The surface this nanobody covers, on a DUF3870 domain-containing protein from Fusobacteriaceae, is mostly helical, with loops and a strand alongside. Every structure and binding effect described here comes from computation, not experiment.

Target sequence: MGKSVLVTGYSKVPAKTSAADIYSVMGICMEIDVESGYILEADCTLVTELSKNYVIGLLKGENINDIAALEEKFRKGYQGSAKKALVTGMKICHDRYLKALQNRKALEEETI

Starting nanobody: EVQLVESGGGLVQAGGSLRLSCVASGITLKNRFTAWYRQPPGNERDWVATIYLDITRYADSVKGRFTVSRDNAKNTLYLQMNSLEPEDTATYYCWDYEDDIWGQGTLVTVSS

Folding the sequences together gives this model.
């Protein structure tokens, strides 16, 4: 089965408002080919198209299983205030990809 | 202290096989996302394979030739390398994602 999964990794960050403790959701989503681990598409919650496209460019075409390289690309390349939240979002995407693999394996064993 | 120690590298002719070992101490590998990486001479580290529980994934360049496995009783990660090519020449490292611990590496040289 050559299907993909959509994984999301969002975290809350404090918004700069005086009204209430309102959180902005900051994160990354990825469409990942389950069998290979290639990131087919990616998006993030950054506001400007330049910053979104830059982050997408760090991810698209890479392999989520090579998480060490992805973390390094963010560390070296993204120097914005959202860096920690984006890295956290990426790690959550990775964890959810691993969960998706476990769920597929368990489902296949049940149908046997 | 947490340590990962690789062994089993050496000189081998193209077409040959080797099995690398990575013995862990201070951590238990059973439930960890662990990986093999390699660093060819003069180049950056490249991802080779990952294992999480019993789920394995491989870089395209080694798929079908390399097999990663884990022996929980020996707390040891293995990399079985078959059909070796000169391009597989590198120092091979094992890596633990959770603690970000790398071994010191074992050199594999594949001659034509």

Numbering is sequential along each chain, not an antibody scheme. At the outset, the binder's framework residues Y37 and W47 meet the target loop around D66, while its CDR loops reach helical target residues including I67, H94 and L98. Each mutant is compared with the parent sequence, the best design so far.

Problem: What does F33Y do in the binder's CDR1?

Solution: It is predicted to weaken binding greatly. F33 rests against target N65, H94 and L98, but the mutant yields no reliable complex, so contacts cannot show why an added hydroxyl matters. The parent sequence stays.

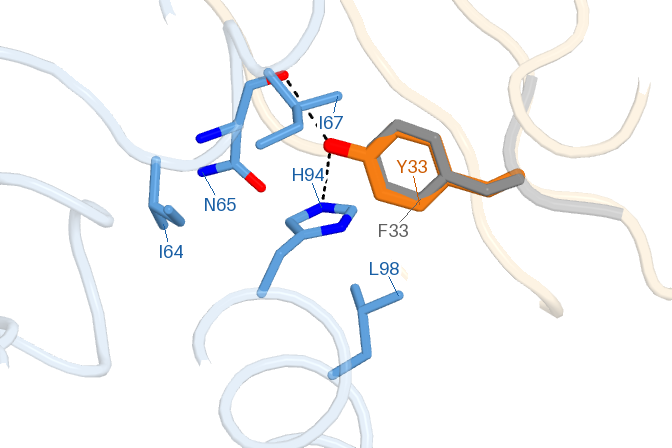
F33Y near target N65, H94 and L98, with the old side chain gray, the new one orange and target residues blue. In every panel, a dashed line is a polar contact in that particular model; the discussion ignores those that don't recur across predictions.

Problem: How does R57V in CDR2 fare?

Solution: Predicted affinity is essentially unchanged, and the substitution is not kept. Arginine hydrogen-bonds to the backbone of target V34 and E35 and touches N65. Valine cannot make those bonds but lies against target S36 and N65, suggesting they are dispensable here.

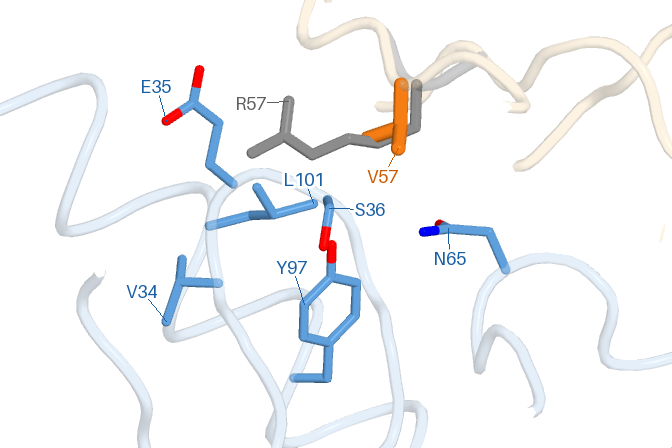
R57V beside target V34, E35, S36 and N65.

Problem: What follows from Y52W+L53K+Y97R, spanning CDR2 and CDR3?

Solution: The combination is predicted to strengthen binding and becomes the parent sequence. W52 keeps tyrosine's contact with target L98 and adds Q102, which K53 only grazes where leucine rested on it. The binder's Y97 lay against target I67 and H94. R97 retains I67, hydrogen-bonds to H94 and the K91 backbone, and forms a salt bridge with D95. The broader ring and the charge pairing may both help, but neither is isolated.

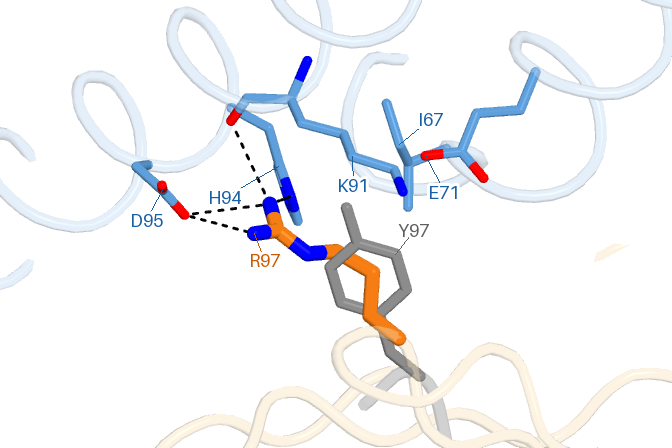
Y97R among target I67, K91, H94 and D95.

Problem: Can CDR3 take W95F?

Solution: Predicted affinity is far lower, so tryptophan stays. W95 covers target I67 and A68, whereas the mutant cannot be placed with confidence. A single ring may be too small for this nonpolar patch.

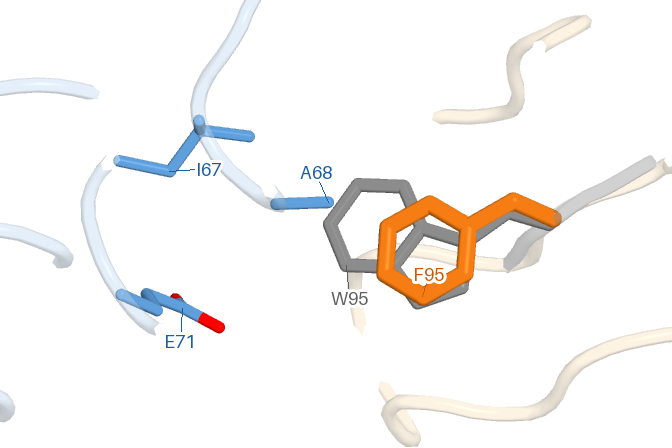
W95F, laid onto the earlier design's pose, near target I67 and A68.

Problem: What happens with F33L+R57S+R97S, which touches all three CDRs?

Solution: The mutant is predicted to weaken binding sharply and is set aside. L33 preserves contact with target H94 and L98. S57 loses arginine's backbone hydrogen bond and salt bridge to target E35, and S97 gives up the bonds to target K91, H94 and D95. Serine is probably too short to reach these partners, though the blame cannot be divided.

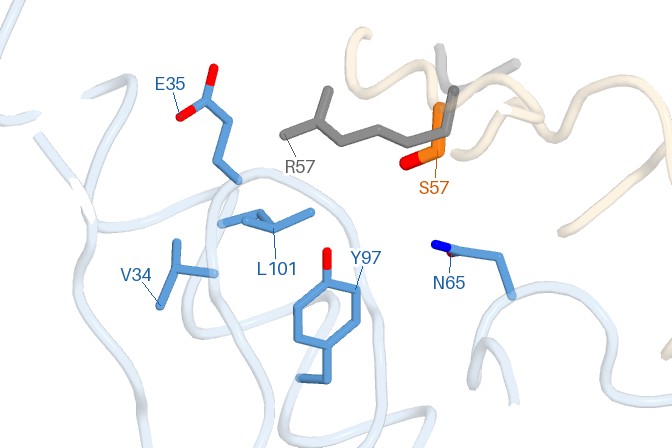
R57S near target E35, N65 and L101.

Problem: What is the effect of W52I in CDR2?

Solution: Predicted affinity is much lower, and the parent sequence stands. Tryptophan spans target L98 and Q102; with isoleucine, no dependable binding arrangement emerges. A branched side chain may be a poor replacement for a flat ring against this helix.

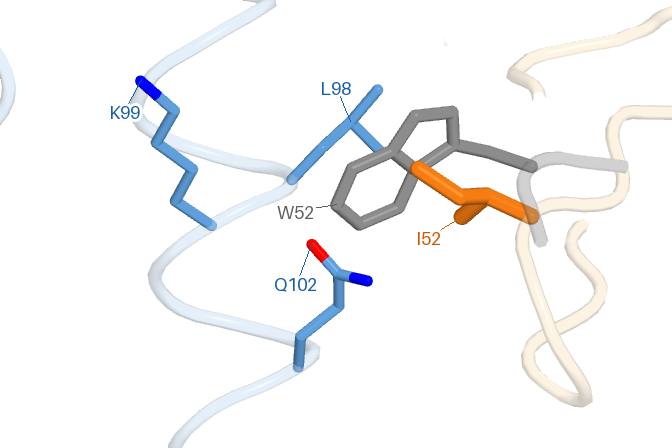
W52I beside target L98, K99 and Q102.

Problem: How does F33Y behave in the current parent sequence?

Solution: This time predicted affinity holds steady, and F33 is retained. Tyrosine keeps the contacts with target H94 and L98 and hydrogen-bonds to the N65 backbone, while binder T50 loses touch with N65. The contrast with the first mutant suggests that a substitution's effect depends on the rest of the interface.

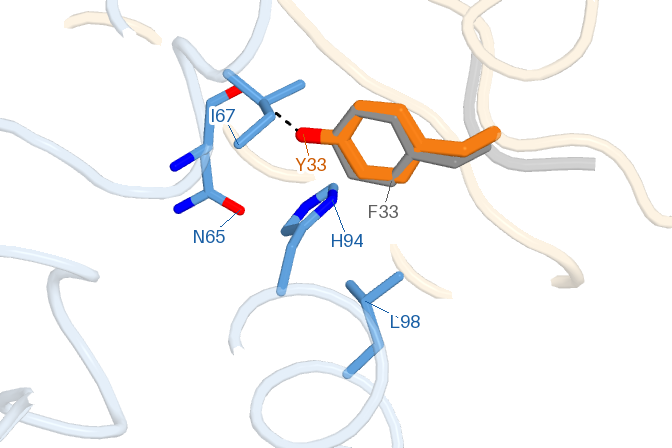
F33Y among target N65, H94 and L98.

Problem: What about F33L+D54L+R97K, spread across the CDRs?

Solution: Together they are predicted to weaken binding severely and are dropped. L33 keeps target L98 but loses H94, and L54 makes a backbone hydrogen bond to target K105, which aspartate hardly touched. K97 still bonds to target H94 and D95 but loses I67 and the K91 backbone. Binder W47, T50 and R57 also shed contacts, so preserving the D95 salt bridge appears insufficient.

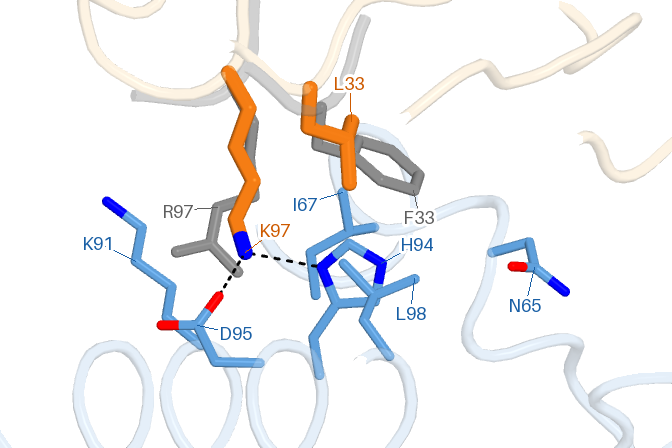
R97K and F33L near target K91, H94, D95 and L98.

Problem: What does D100S do in CDR3?

Solution: It is predicted to strengthen binding and joins the parent sequence. D100 sits close to target E71, bringing two negative charges together. Neutral serine hydrogen-bonds to that glutamate instead, so relief of repulsion is a likely explanation.

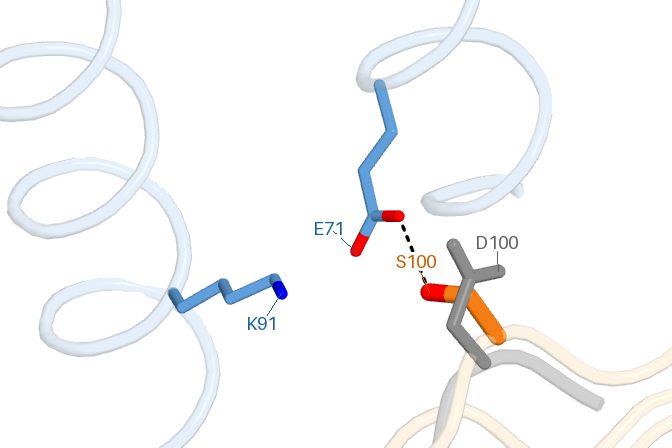
D100S beside target E71 and K91.

Problem: How does R57K+W95Y+R97G, in CDR2 and CDR3, compare?

Solution: Predicted affinity is lower, and nothing is carried forward. K57 reproduces arginine's contacts with target E35, N65 and L101. Y95 holds target A68 but loses I67, and G97, with no side chain, keeps no lasting contact. The CDR3 losses are the plausible cause, though they are not tested separately.

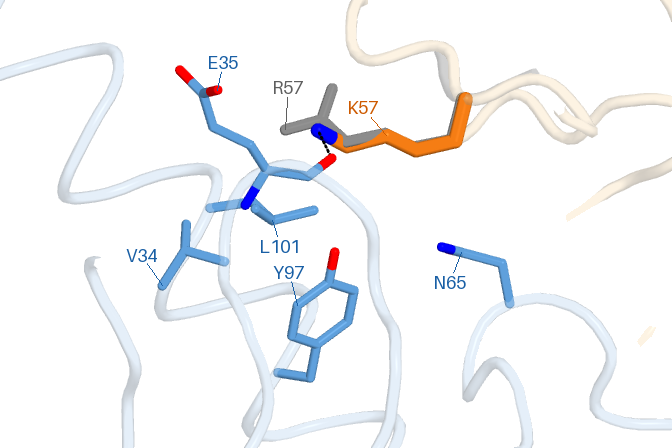
R57K near target E35, N65 and L101.

Problem: What comes of W52L in CDR2?

Solution: Leucine is predicted to weaken binding greatly, so W52 remains. It touches target L98 but, unlike tryptophan, misses Q102, and binder D54 loses contact with target K105. Taken with the isoleucine result, this suggests that hydrophobicity alone is not enough here.

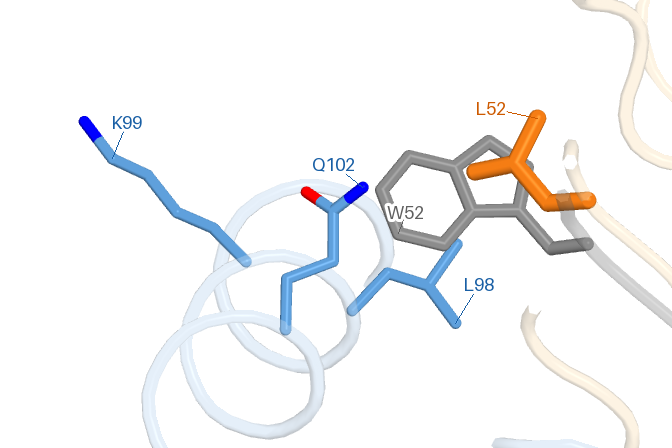
W52L beside target L98 and Q102.

Problem: And W52F at the same position?

Solution: Predicted affinity is about level, leaving the parent sequence in place. Phenylalanine covers both target L98 and Q102, as tryptophan does. What seems to count is an aromatic face rather than tryptophan specifically.

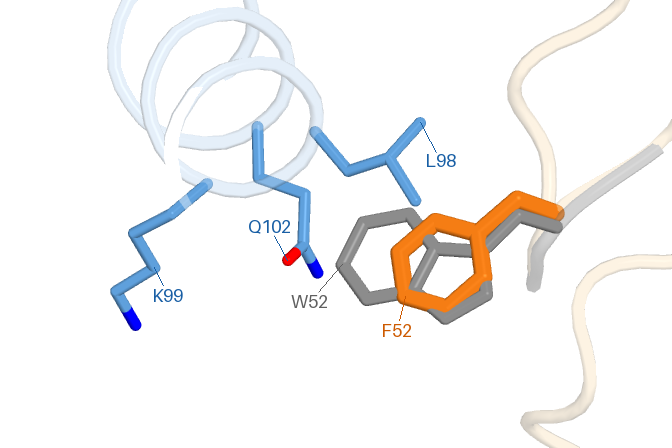
W52F near target L98, K99 and Q102.

Problem: What results from R57M+W95F+R97S in CDR2 and CDR3?

Solution: Predicted affinity is far lower, and the mutant is discarded. M57 lies against target S36 and N65 without arginine's bond to the E35 backbone. F95 loses target I67, and S97 merely brushes it, abandoning K91, H94 and D95. W95F was damaging alone in an earlier parent sequence, so it probably contributes.

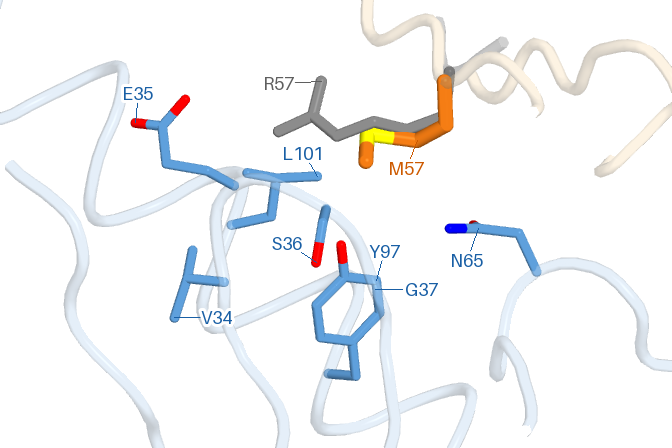
R57M among target E35, S36 and N65.

Problem: What does I55L change in CDR2?

Solution: Predicted affinity barely moves, and isoleucine is kept. Leucine retains the contacts with target L101 and Q102 and adds K105, while neighboring binder D54 loses K105. The exchange may simply balance out.

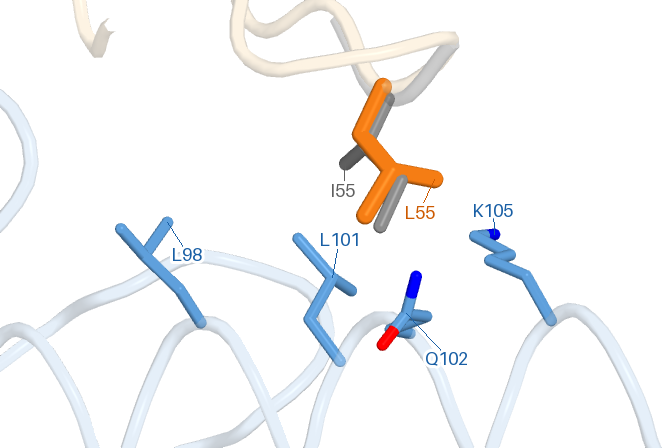
I55L beside target L101, Q102 and K105.

Problem: How does I55F fare at that site?

Solution: It too leaves predicted affinity much as it was and is not adopted. The ring reaches target L101, Q102 and K105, again as binder D54 loses K105. This position appears to accept nonpolar side chains of varied shape.

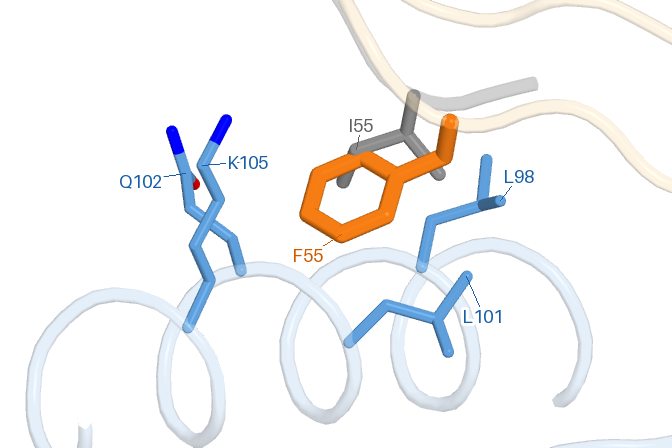
I55F near target L101, Q102 and K105.

Problem: What is the effect of F33I in CDR1?

Solution: Predicted affinity is higher, making this the parent sequence. Isoleucine keeps target L98 but gives up H94, so its own contacts do not explain the gain. Elsewhere, binder W52 reaches target K99, I55 reaches target K105, and R57 bonds to the target's V34 backbone. The compact side chain may let CDR2 settle differently.

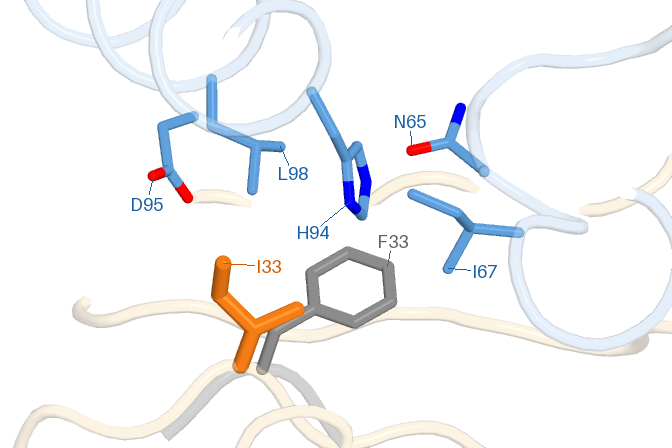
F33I near target H94 and L98.

Problem: What happens with I55D in CDR2?

Solution: It is predicted to weaken binding drastically and is rejected. Aspartate hydrogen-bonds to target Q102 but forfeits isoleucine's packing against L101, Q102 and K105, and binder W52 also loses Q102. One polar bond probably cannot repay placing a charge against this partly nonpolar surface.

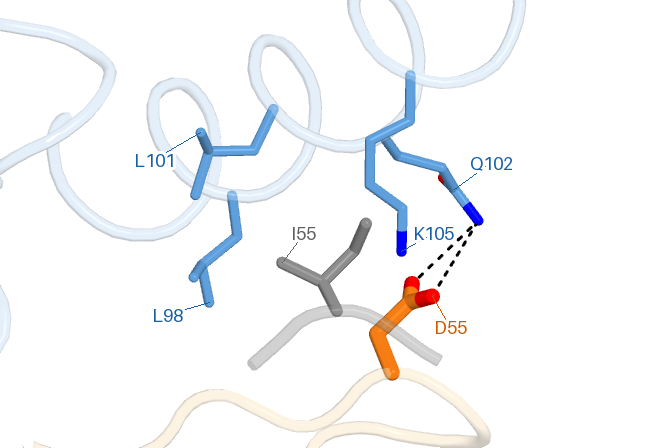
I55D beside target L101, Q102 and K105.

Problem: How does D54I+R57Y+S100N, in CDR2 and CDR3, turn out?

Solution: Predicted affinity is much lower, so the parent sequence is unchanged. I54 loses aspartate's salt bridge and other contacts with target K105. Y57 bonds to the target's E35 and S36 backbone but drops arginine's bonds to target V34 and Y97. N100 finds no stable partner, where serine only skimmed target E71. Binder D60 also loses its bond to target Y38, and no single cause can be assigned.

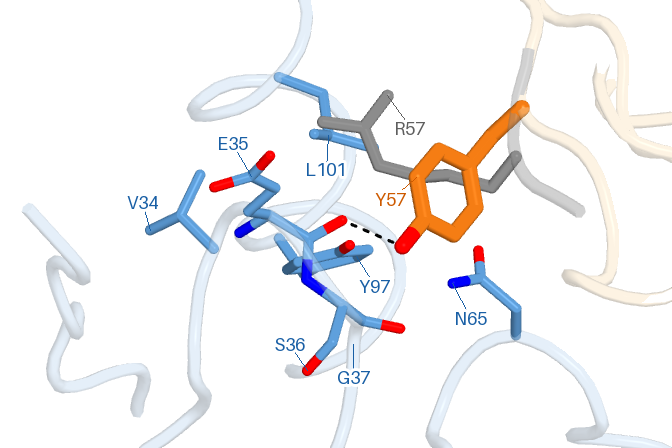
R57Y among target V34, E35, S36 and Y97.

Problem: What does I33V do in CDR1?

Solution: Predicted affinity is about the same, and I33 stays. Valine rests on target L98 just as isoleucine does, suggesting that either beta-branched side chain suffices. The binder's I55 contact with target K105 and R57 bond to target V34 disappear without evident cost, so they may not explain the F33I gain.

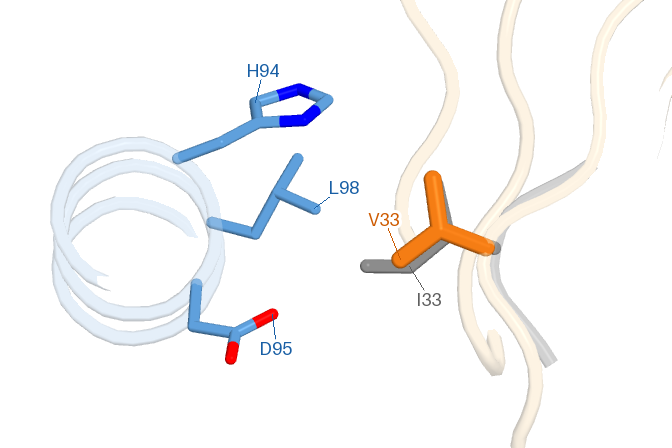
I33V near target H94, D95 and L98.

The best design carries F33I+Y52W+L53K+Y97R+D100S. Its interface is modelled with confidence, and its predicted affinity is far higher than that of the starting nanobody.

Final sequence: EVQLVESGGGLVQAGGSLRLSCVASGITLKNRITAWYRQPPGNERDWVATIWKDITRYADSVKGRFTVSRDNAKNTLYLQMNSLEPEDTATYYCWDREDSIWGQGTLVTVSS

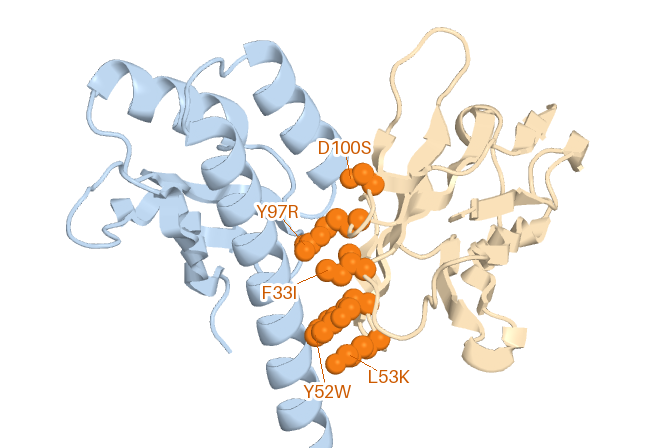
The whole final complex, with the target pale blue, the binder pale orange and side chains that differ from the start as orange spheres.

For this target, the predictions favor nonpolar cover of the helices with well-matched polar partners nearby. Around target L98, they favor tryptophan or phenylalanine at binder position 52 and isoleucine or valine at 33. Target L101, Q102 and K105 suit isoleucine, leucine or phenylalanine at binder position 55, while target I67 and A68 suit tryptophan at 95.

Arginine at binder position 97 reaches target K91, H94 and D95, and every mutant replacing it has lower predicted affinity, although each also carries other substitutions. Small, neutral serine is favored at binder position 100, opposite target E71. Binder position 57 appears more forgiving, and framework Y37, W47 and D60 contribute contacts but are never varied.

The predictions argue against leucine or isoleucine at binder position 52, a smaller ring at 95, and aspartate at either 55 or 100.